Designing a Minibinder for the PIN-Domain Ribonuclease VapC

The surface of VapC covered by this minibinder is a shallow, mixed patch: a greasy strip of aliphatic and aromatic side chains, flanked by acidic residues on one side and a scatter of charged and polar groups on the other. The target is a VapC-family PIN-domain ribonuclease from Comamonadaceae, the toxin half of a bacterial toxin-antitoxin pair. All structures and binding outcomes described here were computed, not measured.

Target sequence: MSLEVGVGSEVAAQLGAQVGLESGSEVGTPQRHSAVADGIQAPTRRVLDTNIVLDLWVFDEPQAEALRTSVESGSTEWLATAAMREELARVLAYPQIAKRLMHRQLPASAVLGHFDRWAQLQPDAPKAPYACKDADDQKFIDLAVQHTATLHSKDAQVLCMKKRLERCGVALNPMTA
Starting binder sequence: MSEGEREREREPARKWESKNFIYSIRSRLRFIEDNRGSISEEELRGALRRAEERLEDLLALFQ

Here is the predicted structure of the unmutated complex.
Amino acid sequence: MSLEVGVGSEVAAQLGAQVGLESGSEVGTPQRHSAVADGIQAPTRRVLDTNIVLDLWVFDEPQAEALRTSVESGSTEWLATAAMREELARVLAYPQIAKRLMHRQLPASAVLGHFDRWAQLQPDAPKAPYACKDADDQKFIDLAVQHTATLHSKDAQVLCMKKRLERCGVALNPMTA
Amino acid sequence: MSEGEREREREPARKWESKNFIYSIRSRLRFIEDNRGSISEEELRGALRRAEERLEDLLALFQ
């Protein structure tokens, strides 16, 4: 799926139109017209490295706007684990990140609230066949391999694994390029 | 707690933040390179400004 991520808001509209509840709070209810599938696009499953989450809601990176919109519209299924939430919470307390939060008048709880609202919690995944040299990144790889999800990361040690991850069905995509 | 112990506790944070800011700068430079024929002057200046902000964040770690 190389079509652009601006699809996020389009996919949300299409999902709701096909099942009648676009912007409603009723998630998981829609479906049924499987015989009329010409407008139906399944949400893309994605795993987001912690620094990508910061780009979405702490640094407000313009190049990440399409991804953020797709998460908020439901065209992305953001898969994550409790360990990833714990890492996010720790990172939001790191000095320069916390300074950015204060400057933006953005509490850490607001960012964790985005995680709680939009991430779909999964159990820890079994270890994938390929180990990352950065052990802290292994959990993101493991989850992406388990679900055949797109993995978003800017980490050089993850990016160097692109071919190996593709063999597992995992597309590797830096958020801004 | 001694100053050495406080410094050791800060090292994981400094390491993580350094990596994060370096990768963010590289990502911005790659965006500019890949899109220079299709982005506006305003977008280019914005991307450069944000890269400069990440560089300032990185430099702050070394005080």
């Amino acid at each position: 799926m190389s079509l652009e991520v601006g699809v996020g808001s389009e996919v949300a509209a299409q999902l709701g139109a096909q099942v009648g509840l676009e912007s409603g709070s009723e998630v998981g209810t829609p479906q049924r017209h499987s015989a009329v599938a010409d407008g139906i696009q399944a949400p893309t499953r994605r795993v987001l490295d912690t620094n990508i989450v910061l780009d979405l809601w702490v640094f407000d990176e313009p190049q990440a706007e399409a991804l953020r919109t797709s998460v908020e519209s439901g065209s992305t299924e953001w898969l994550a684990t409790a360990a990833m939430r714990e890492e996010l919470a720790r990172v939001l307390a790191y000095p320069q990140i916390a300074k950015r939060l204060m400057h933006r008048q953005l509490p850490a709880s607001a960012v964790l609230g985005h995680f709680d609202r939009w991430a779909q919690l999964q159990p820890d995944a079994p270890k994938a066949p390929y180990a990352c040299k950065d052990a802290d990144d292994q959990k993101f790889i493991d989850l992406a391999v388990q679900h055949t999800a797109t993995l978003h990361s800017k980490d050089a040690q993850v990016l160097c694994m692109k071919k190996r991850l593709e063999r597992c069905g995992v597309a590797l995509n830096p958020m801004t390029a | 707690m001694s100053e050495g112990e406080r410094e050791r506790e800060r090292e994981p944070a400094r390491k993580w933040e350094s990596k994060n800011f370096i990768y963010s700068i590289r990502s911005r430079l790659r965006f500019i390179e890949d899109n220079r024929g299709s982005i506006s002057e305003e977008e280019l200046r914005g991307a450069l400004r944000r890269a400069e902000e990440r560089l300032e964040d990185l430099l702050a770690l070394f005080q």

Two binder helices met this patch. On helix 1, Trp16 lay over target residues Thr50, Asn51, Leu54, Val91 and Tyr94, while Phe21 sat against Phe59, Gln96 and Ile97. Lys19 faced the acidic Asp134 and Asp155. On helix 2, Arg54 paired with Glu61, and Leu61 rested on Gln96. Each mutant below was built on the baseline, the best design so far.

The first mutant combined Y23R and E53L. Binder Tyr23 had packed against target Lys154, Asp155 and Ala156, with a hydrogen bond to the backbone of Ala156; binder Glu53 had formed a salt bridge with target Arg100. The pair was predicted to destabilize the complex severely, and the baseline stayed. Neither new side chain settled into a reliable position. Leu53 cannot pair with Arg100, which may have contributed.

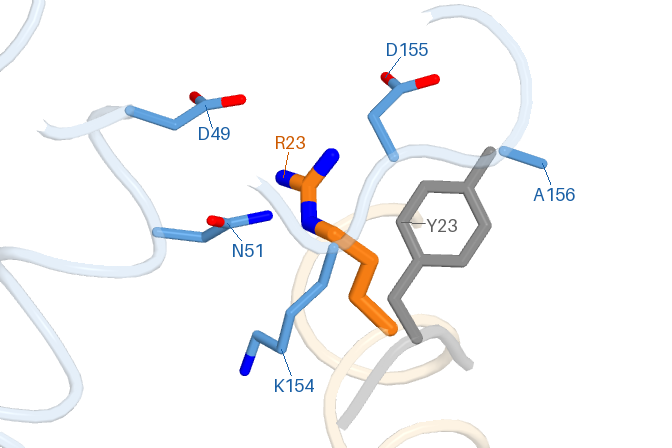
Y23R, with the old side chain in gray, the new one in orange and target residues Asp49, Asn51, Lys154, Asp155 and Ala156 in blue, laid onto the earlier design's pose. In every panel, a dashed line is a polar contact in that particular model; a bond that most other predictions lack is treated as absent in the text.

The next mutant carried E17D, F31I and R54K. Glu17 had touched target Tyr94, Gln96 and Ile97 and hydrogen-bonded to the backbone of the latter two; Phe31 had lain on Gln63; Arg54 had packed on Phe59 and paired with Glu61. The mutant came out far behind in the prediction and was dropped. No new contacts could be assigned with confidence. Aspartate is shorter than glutamate, so residue 17 may have lost its reach, though the three mutations cannot be separated.

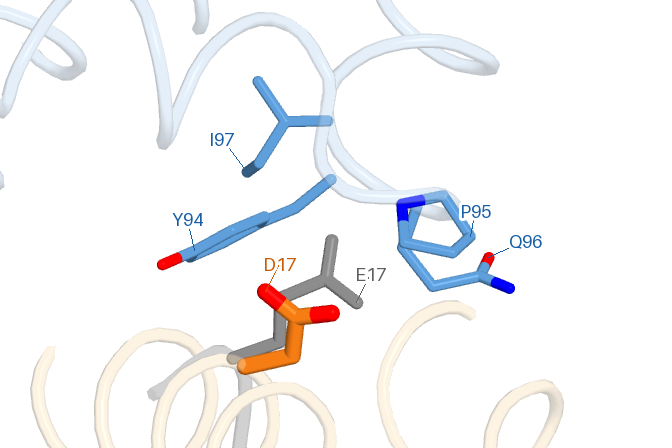
E17D beside target residues Tyr94, Pro95, Gln96 and Ile97, laid onto the earlier design's pose.

E17Q, Y23N and D57N came next, at two positions already described plus Asp57, which had only grazed target Phe59 and Gln96. Together they were predicted to improve binding, and all three entered the baseline. Gln17 kept Tyr94, Gln96 and the hydrogen bond to the Gln96 backbone but lost Ile97. Asn23 touched only Lys154, and Asn57 still made marginal contact. Binder Lys19 added a salt bridge with Asp137, which may have helped; the other contacts do not explain the gain.

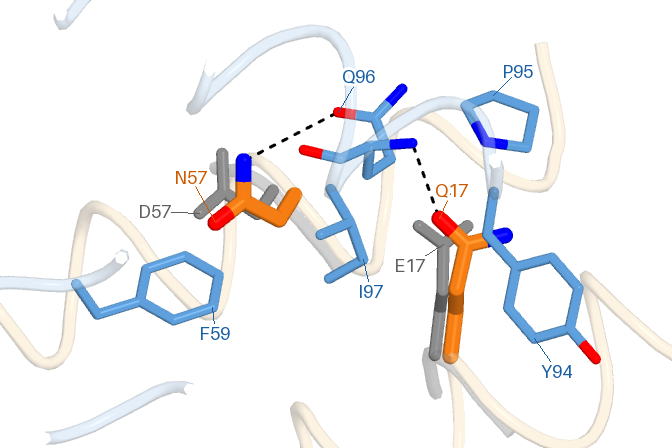
E17Q and D57N near target residues Phe59, Tyr94, Pro95, Gln96 and Ile97.

The following mutant joined W16E, S24V and N57I. In the baseline, Trp16 covered target Thr50, Leu54, Val91 and Tyr94, Ser24 hydrogen-bonded to Lys154, and Asn57 remained peripheral. The combination was predicted to be very harmful, so the baseline was unchanged. None of the new side chains had a dependable placement. The likeliest problem was a charged glutamate replacing a large aromatic ring on a mostly nonpolar surface.

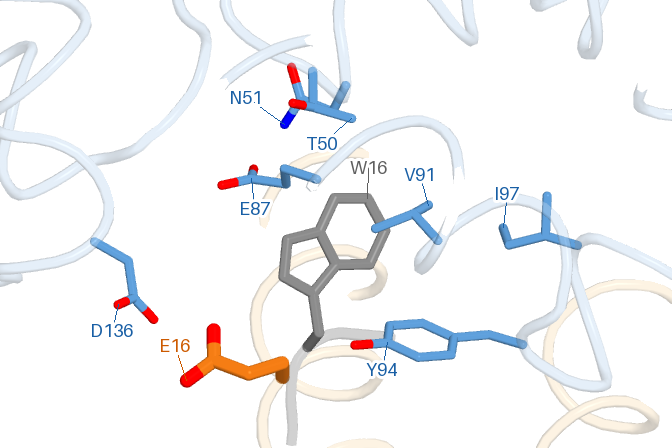
W16E against target residues Thr50, Asn51, Glu87, Val91, Tyr94, Ile97 and Asp136, laid onto the earlier design's pose.

S27E, R54E and N57L were then tested. Ser27 had touched target Lys154, Arg54 had packed on Phe59 and paired with Glu61 while lying close to Arg100, and Asn57 had contributed little. This mutant was predicted to be harmless, about level with the baseline, and was not adopted. Glu27 reached Lys154, Leu159 and Pro174, whereas Glu54 now faced Glu61 with like charge. Leu57 added nothing notable, and Phe21 lost Ile97. The wider contact at 27 may have offset the repulsion at 54.

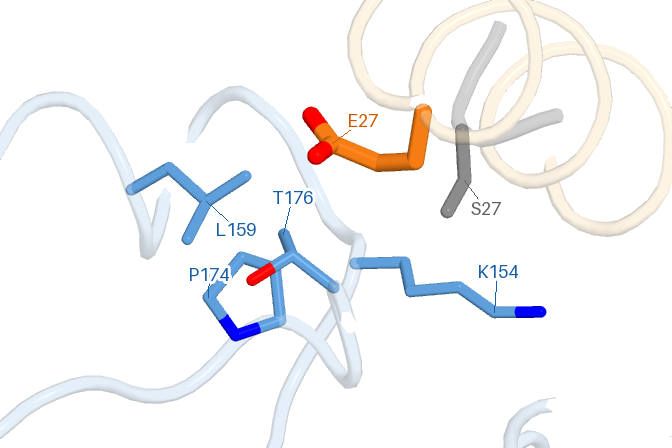
S27E near target residues Lys154, Leu159, Pro174 and Thr176.

Another mutant brought Q17E, K19Y and A60I. Gln17 touched Tyr94 and Gln96, Lys19 formed salt bridges with target Asp134, Asp137 and Asp155, and Ala60 was only near Gln96. The prediction put this mutant far behind, and it was set aside. Its new side chains could not be placed reliably. Tyrosine has no positive charge to offer the three aspartates, a plausible cause of much of the loss.

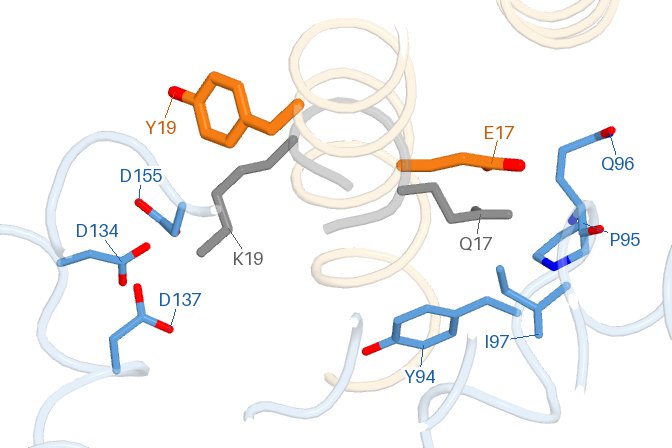
Q17E and K19Y with target residues Tyr94, Pro95, Gln96, Ile97, Asp134, Asp137 and Asp155, laid onto the earlier design's pose.

N20Q, R26L and R54Y followed. Asn20 had made only marginal contact with Asn51, Leu54, Phe59 and Ile97, Arg26 had brushed Ala156, and Arg54 had its usual contacts with Phe59 and Glu61. Binding was predicted to be essentially unchanged, and the baseline stood. Gln20 packed on and hydrogen-bonded to Asn51; Leu26 touched nothing consistently. Tyr54 kept Phe59 and hydrogen-bonded to Glu61, while binder Arg50 formed a salt bridge with Glu61. That substitute pairing may explain why losing Arg54 was tolerated.

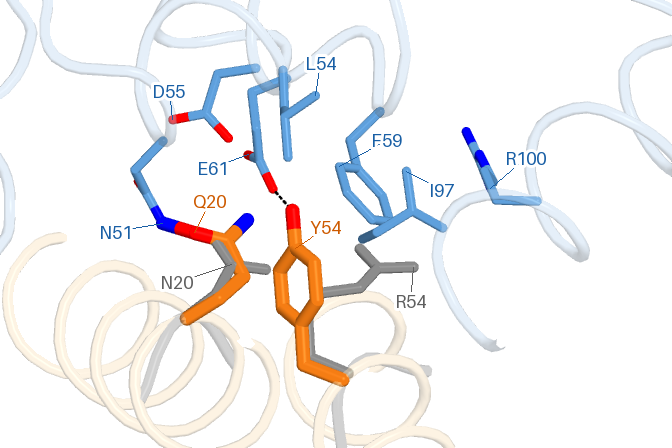
R54Y and N20Q around target residues Asn51, Leu54, Asp55, Phe59, Glu61, Ile97 and Arg100.

The mutant with W16F, N23Y and F31L altered three helix 1 positions: Trp16 on the greasy strip, Asn23 on Lys154 and Phe31 on Gln63. It was predicted to destabilize the complex strongly and was rejected. Yet Phe16 touched all the same residues plus Asn51, Tyr23 gained a hydrogen bond to Asp155, and Leu31 stayed on Gln63. Ser24 and Ser27 lost Lys154. Phenylalanine is smaller than tryptophan and may fill the site less well, but the contacts do not account for so large a drop.

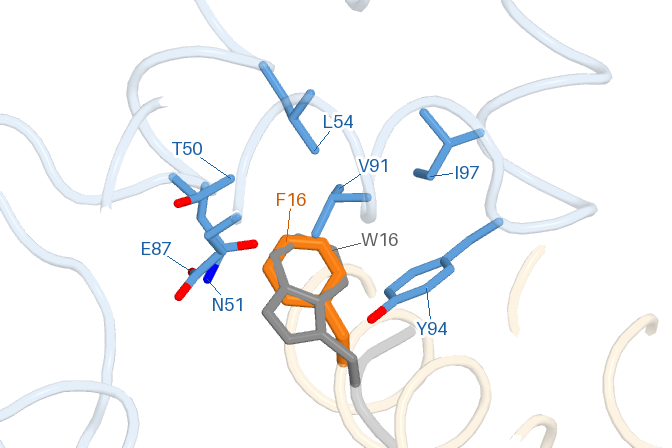
W16F over target residues Thr50, Asn51, Leu54, Glu87, Val91, Tyr94 and Ile97.

S24D, R28I and A60G were combined next. Ser24 had hydrogen-bonded to Lys154, Arg28 had formed a salt bridge with Glu61, and Ala60 had sat at the margin near Gln96. The trio came out ahead in the prediction and became part of the baseline. Asp24 formed a salt bridge with Lys154 and a hydrogen bond to Asn51, despite lying near the like-charged Asp55. Ile28 barely met Glu61, but Arg50 now paired with it; Gly60 remained marginal. The new charge pairing at 24 probably helped.

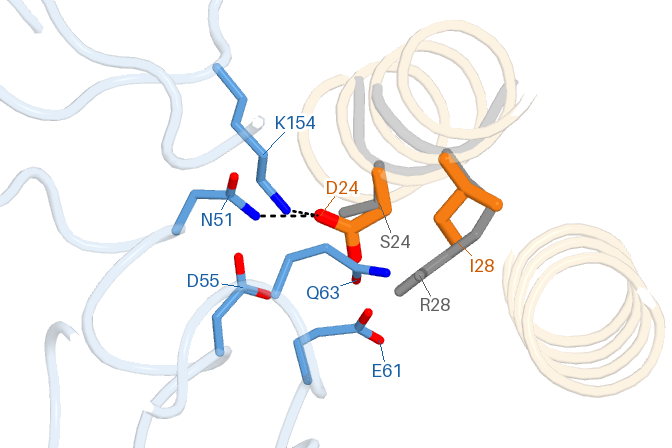
S24D and R28I near target residues Asn51, Asp55, Glu61, Gln63 and Lys154.

A further mutant held N20E, F21A and R54Y. By now Asn20 hydrogen-bonded to target Asn51, Phe21 packed on Gln96 and Ile97, and Arg54 held Phe59 and Glu61. The result was predicted to be severely harmful, leaving the baseline in place. Glu20 packed on Asn51, and Tyr54 kept Phe59 and Glu61, but Ala21 had no lasting contact. Alanine is probably too small to replace the ring at 21.

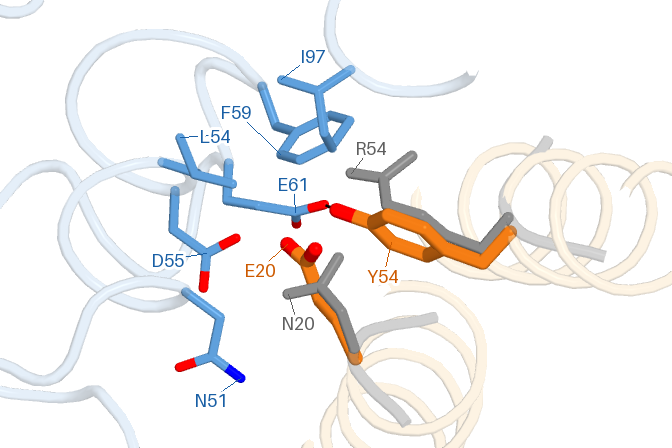
R54Y and N20E beside target residues Asn51, Leu54, Asp55, Phe59, Glu61 and Ile97.

N20R, F31T and R50W affected Asn20 at Asn51, Phe31 at Gln63, and Arg50, which packed on Pro62 and paired with Glu61. Binding was predicted to be greatly impaired, and none of the three was kept. Arg20 gained a salt bridge with Asp55 and contacts with Asn51 and Phe59, but lay near like-charged Lys154. Thr31 lost its contact, and Trp50 only grazed Glu61 and Pro62. Losing the positive charge at 50 may have outweighed the gains at 20.

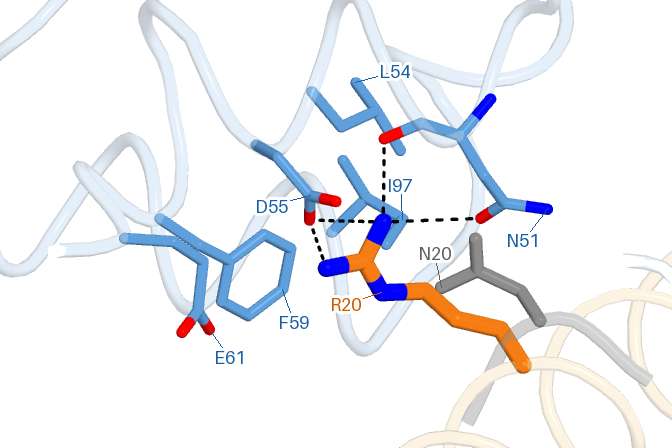
N20R among target residues Asn51, Leu54, Asp55, Phe59, Glu61 and Ile97.

D24W, R54M and N57Q then changed Asp24, which bridged to Lys154 and hydrogen-bonded to Asn51; Arg54, which held Phe59 and Glu61; and the peripheral Asn57. The mutant fell far behind in the prediction, and the baseline remained. No trustworthy contacts emerged for the new side chains. Tryptophan and methionine are both uncharged, so the pairings with Lys154 and Glu61 were probably missed.

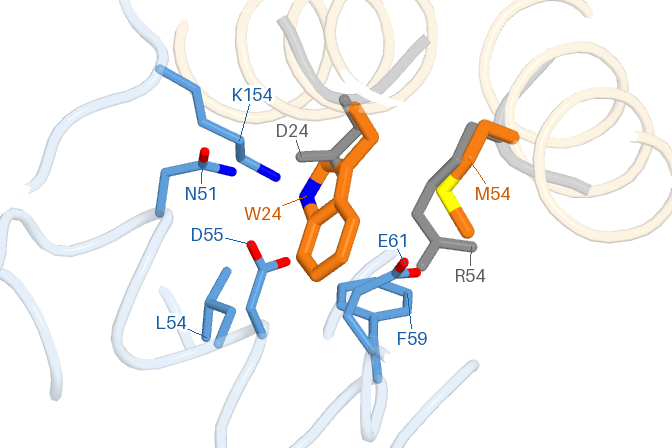
D24W and R54M near target residues Asn51, Leu54, Asp55, Phe59, Glu61 and Lys154, laid onto the earlier design's pose.

With P12Y, N20F and I28H, the starting points were a Pro12 that had no steady contact, an Asn20 bonded to Asn51, and an Ile28 at the edge of Glu61. The prediction showed no meaningful change, so these mutations were not carried forward. Tyr12 hydrogen-bonded to Asp136, Phe20 packed on Asn51, Leu54, Phe59 and Ile97, and His28 hydrogen-bonded to Glu61 and Gln63. However, Asp24 lost Asn51 and moved near like-charged Glu61, which may have cancelled the gains.

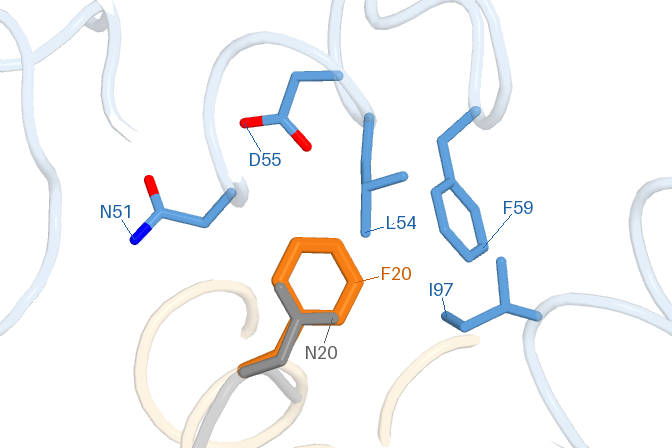
N20F against target residues Asn51, Leu54, Asp55, Phe59 and Ile97.

R50M and L61Y tested two helix 2 positions: Arg50, on Pro62 and paired with Glu61, and Leu61, on Gln96. Together they were predicted to destabilize the complex greatly, and neither was retained. Met50 kept Pro62 but not the salt bridge, while Tyr61 still packed on Gln96. The missing charge at 50 is a reasonable suspect, although Tyr61 cannot be cleared.

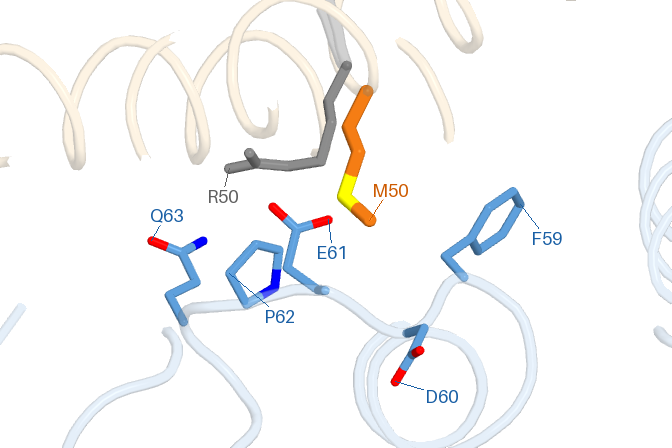
R50M beside target residues Phe59, Asp60, Glu61, Pro62 and Gln63.

P12R and N57H started from a Pro12 without steady contact and an Asn57 that only skimmed Phe59 and Gln96. The pair was predicted to stabilize the complex, and both mutations joined the baseline. Arg12 still touched nothing steadily, but His57 packed on and hydrogen-bonded to Gln96. Gln17 gave up its packing there while keeping its backbone hydrogen bond. The new contact at 57 is the likelier source of the gain.

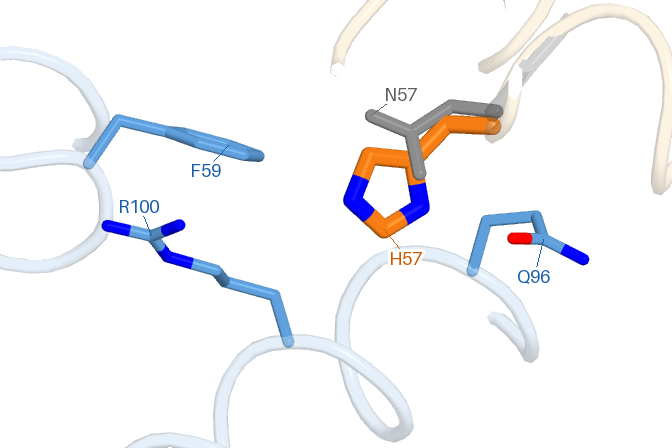
N57H with target residues Phe59, Gln96 and Arg100.

S27T and F31N addressed Ser27 on Lys154 and Phe31 on Gln63. The mutant was predicted to be neutral, neither ahead nor behind to any meaningful degree, and the baseline was kept. Thr27 still touched Lys154, while Asn31 made only slight contact with Gln63. Phe31 had met just that one polar residue, so little may have been lost.

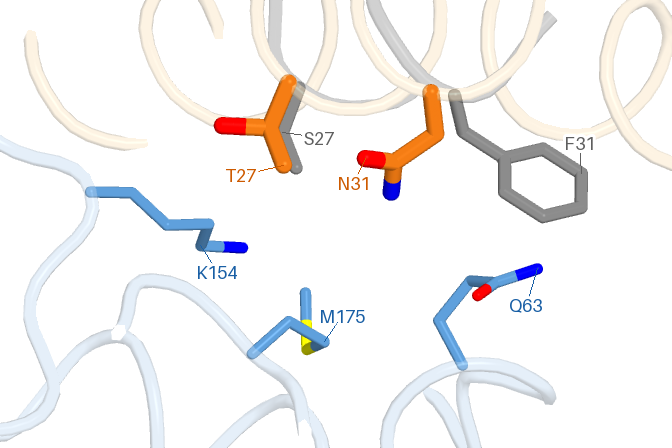
S27T and F31N near target residues Gln63, Lys154 and Met175.

D24W, R50H and R54V replaced three charged residues: Asp24, paired with Lys154, and Arg50 and Arg54, both paired with Glu61. This was predicted to be highly damaging, and the baseline was left as it was. Trp24 packed on Phe59, Glu61 and Lys154 and hydrogen-bonded to Glu61, as did His50, but Val54 had no steady contact. Those gains apparently did not make up for the lost salt bridges.

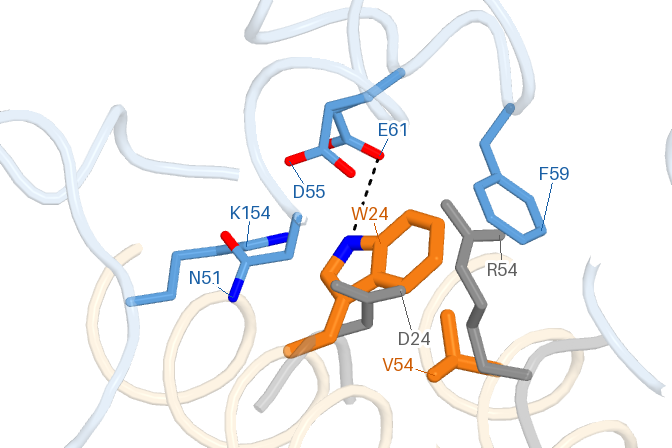
D24W and R54V around target residues Asn51, Asp55, Phe59, Glu61 and Lys154.

The best design overall was therefore the baseline carrying P12R, E17Q, Y23N, S24D, R28I, D57H and A60G, predicted to bind far better than the starting design.

Final binder sequence: MSEGERERERERARKWQSKNFINDIRSILRFIEDNRGSISEEELRGALRRAEERLEHLLGLFQ

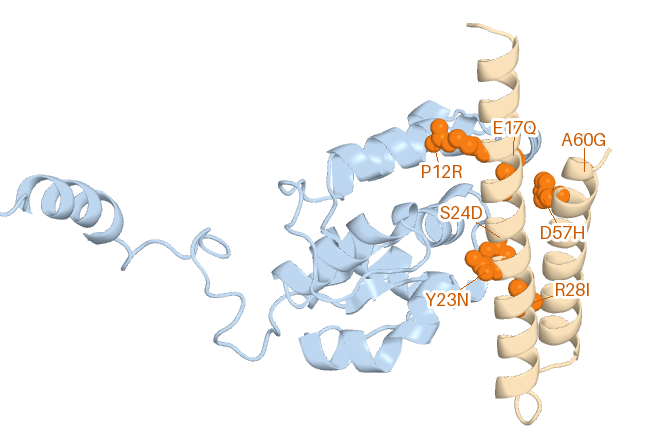
The whole final complex, with the target in pale blue, the binder in pale orange and the side chains changed from the start as orange spheres.

What this target wants, according to the predictions, is a binder with a large aromatic at 16 for the strip around Thr50, Leu54, Val91 and Tyr94; tryptophan was favored, and both replacements fell far behind, though always in company. Phenylalanine at 21 suits Phe59, Gln96 and Ile97, and alanine there looks risky. Lysine at 19 answers the acidic cluster of Asp134, Asp137 and Asp155.

Aspartate at 24 is favored opposite Lys154, and arginine at 50 opposite Glu61. Position 54 is more forgiving: arginine serves well, but tyrosine and even glutamate each appeared in a mutant that held level. Glutamine at 17 and histidine at 57 suit the area around Gln96. Positions 20, 27 and 31 tolerated some changes, so they offer room to explore. The main things to avoid are a charge on the greasy strip and the loss of charged partners for Lys154, Glu61 and the aspartates. Because most mutations were tested together, these remain leanings, not isolated effects.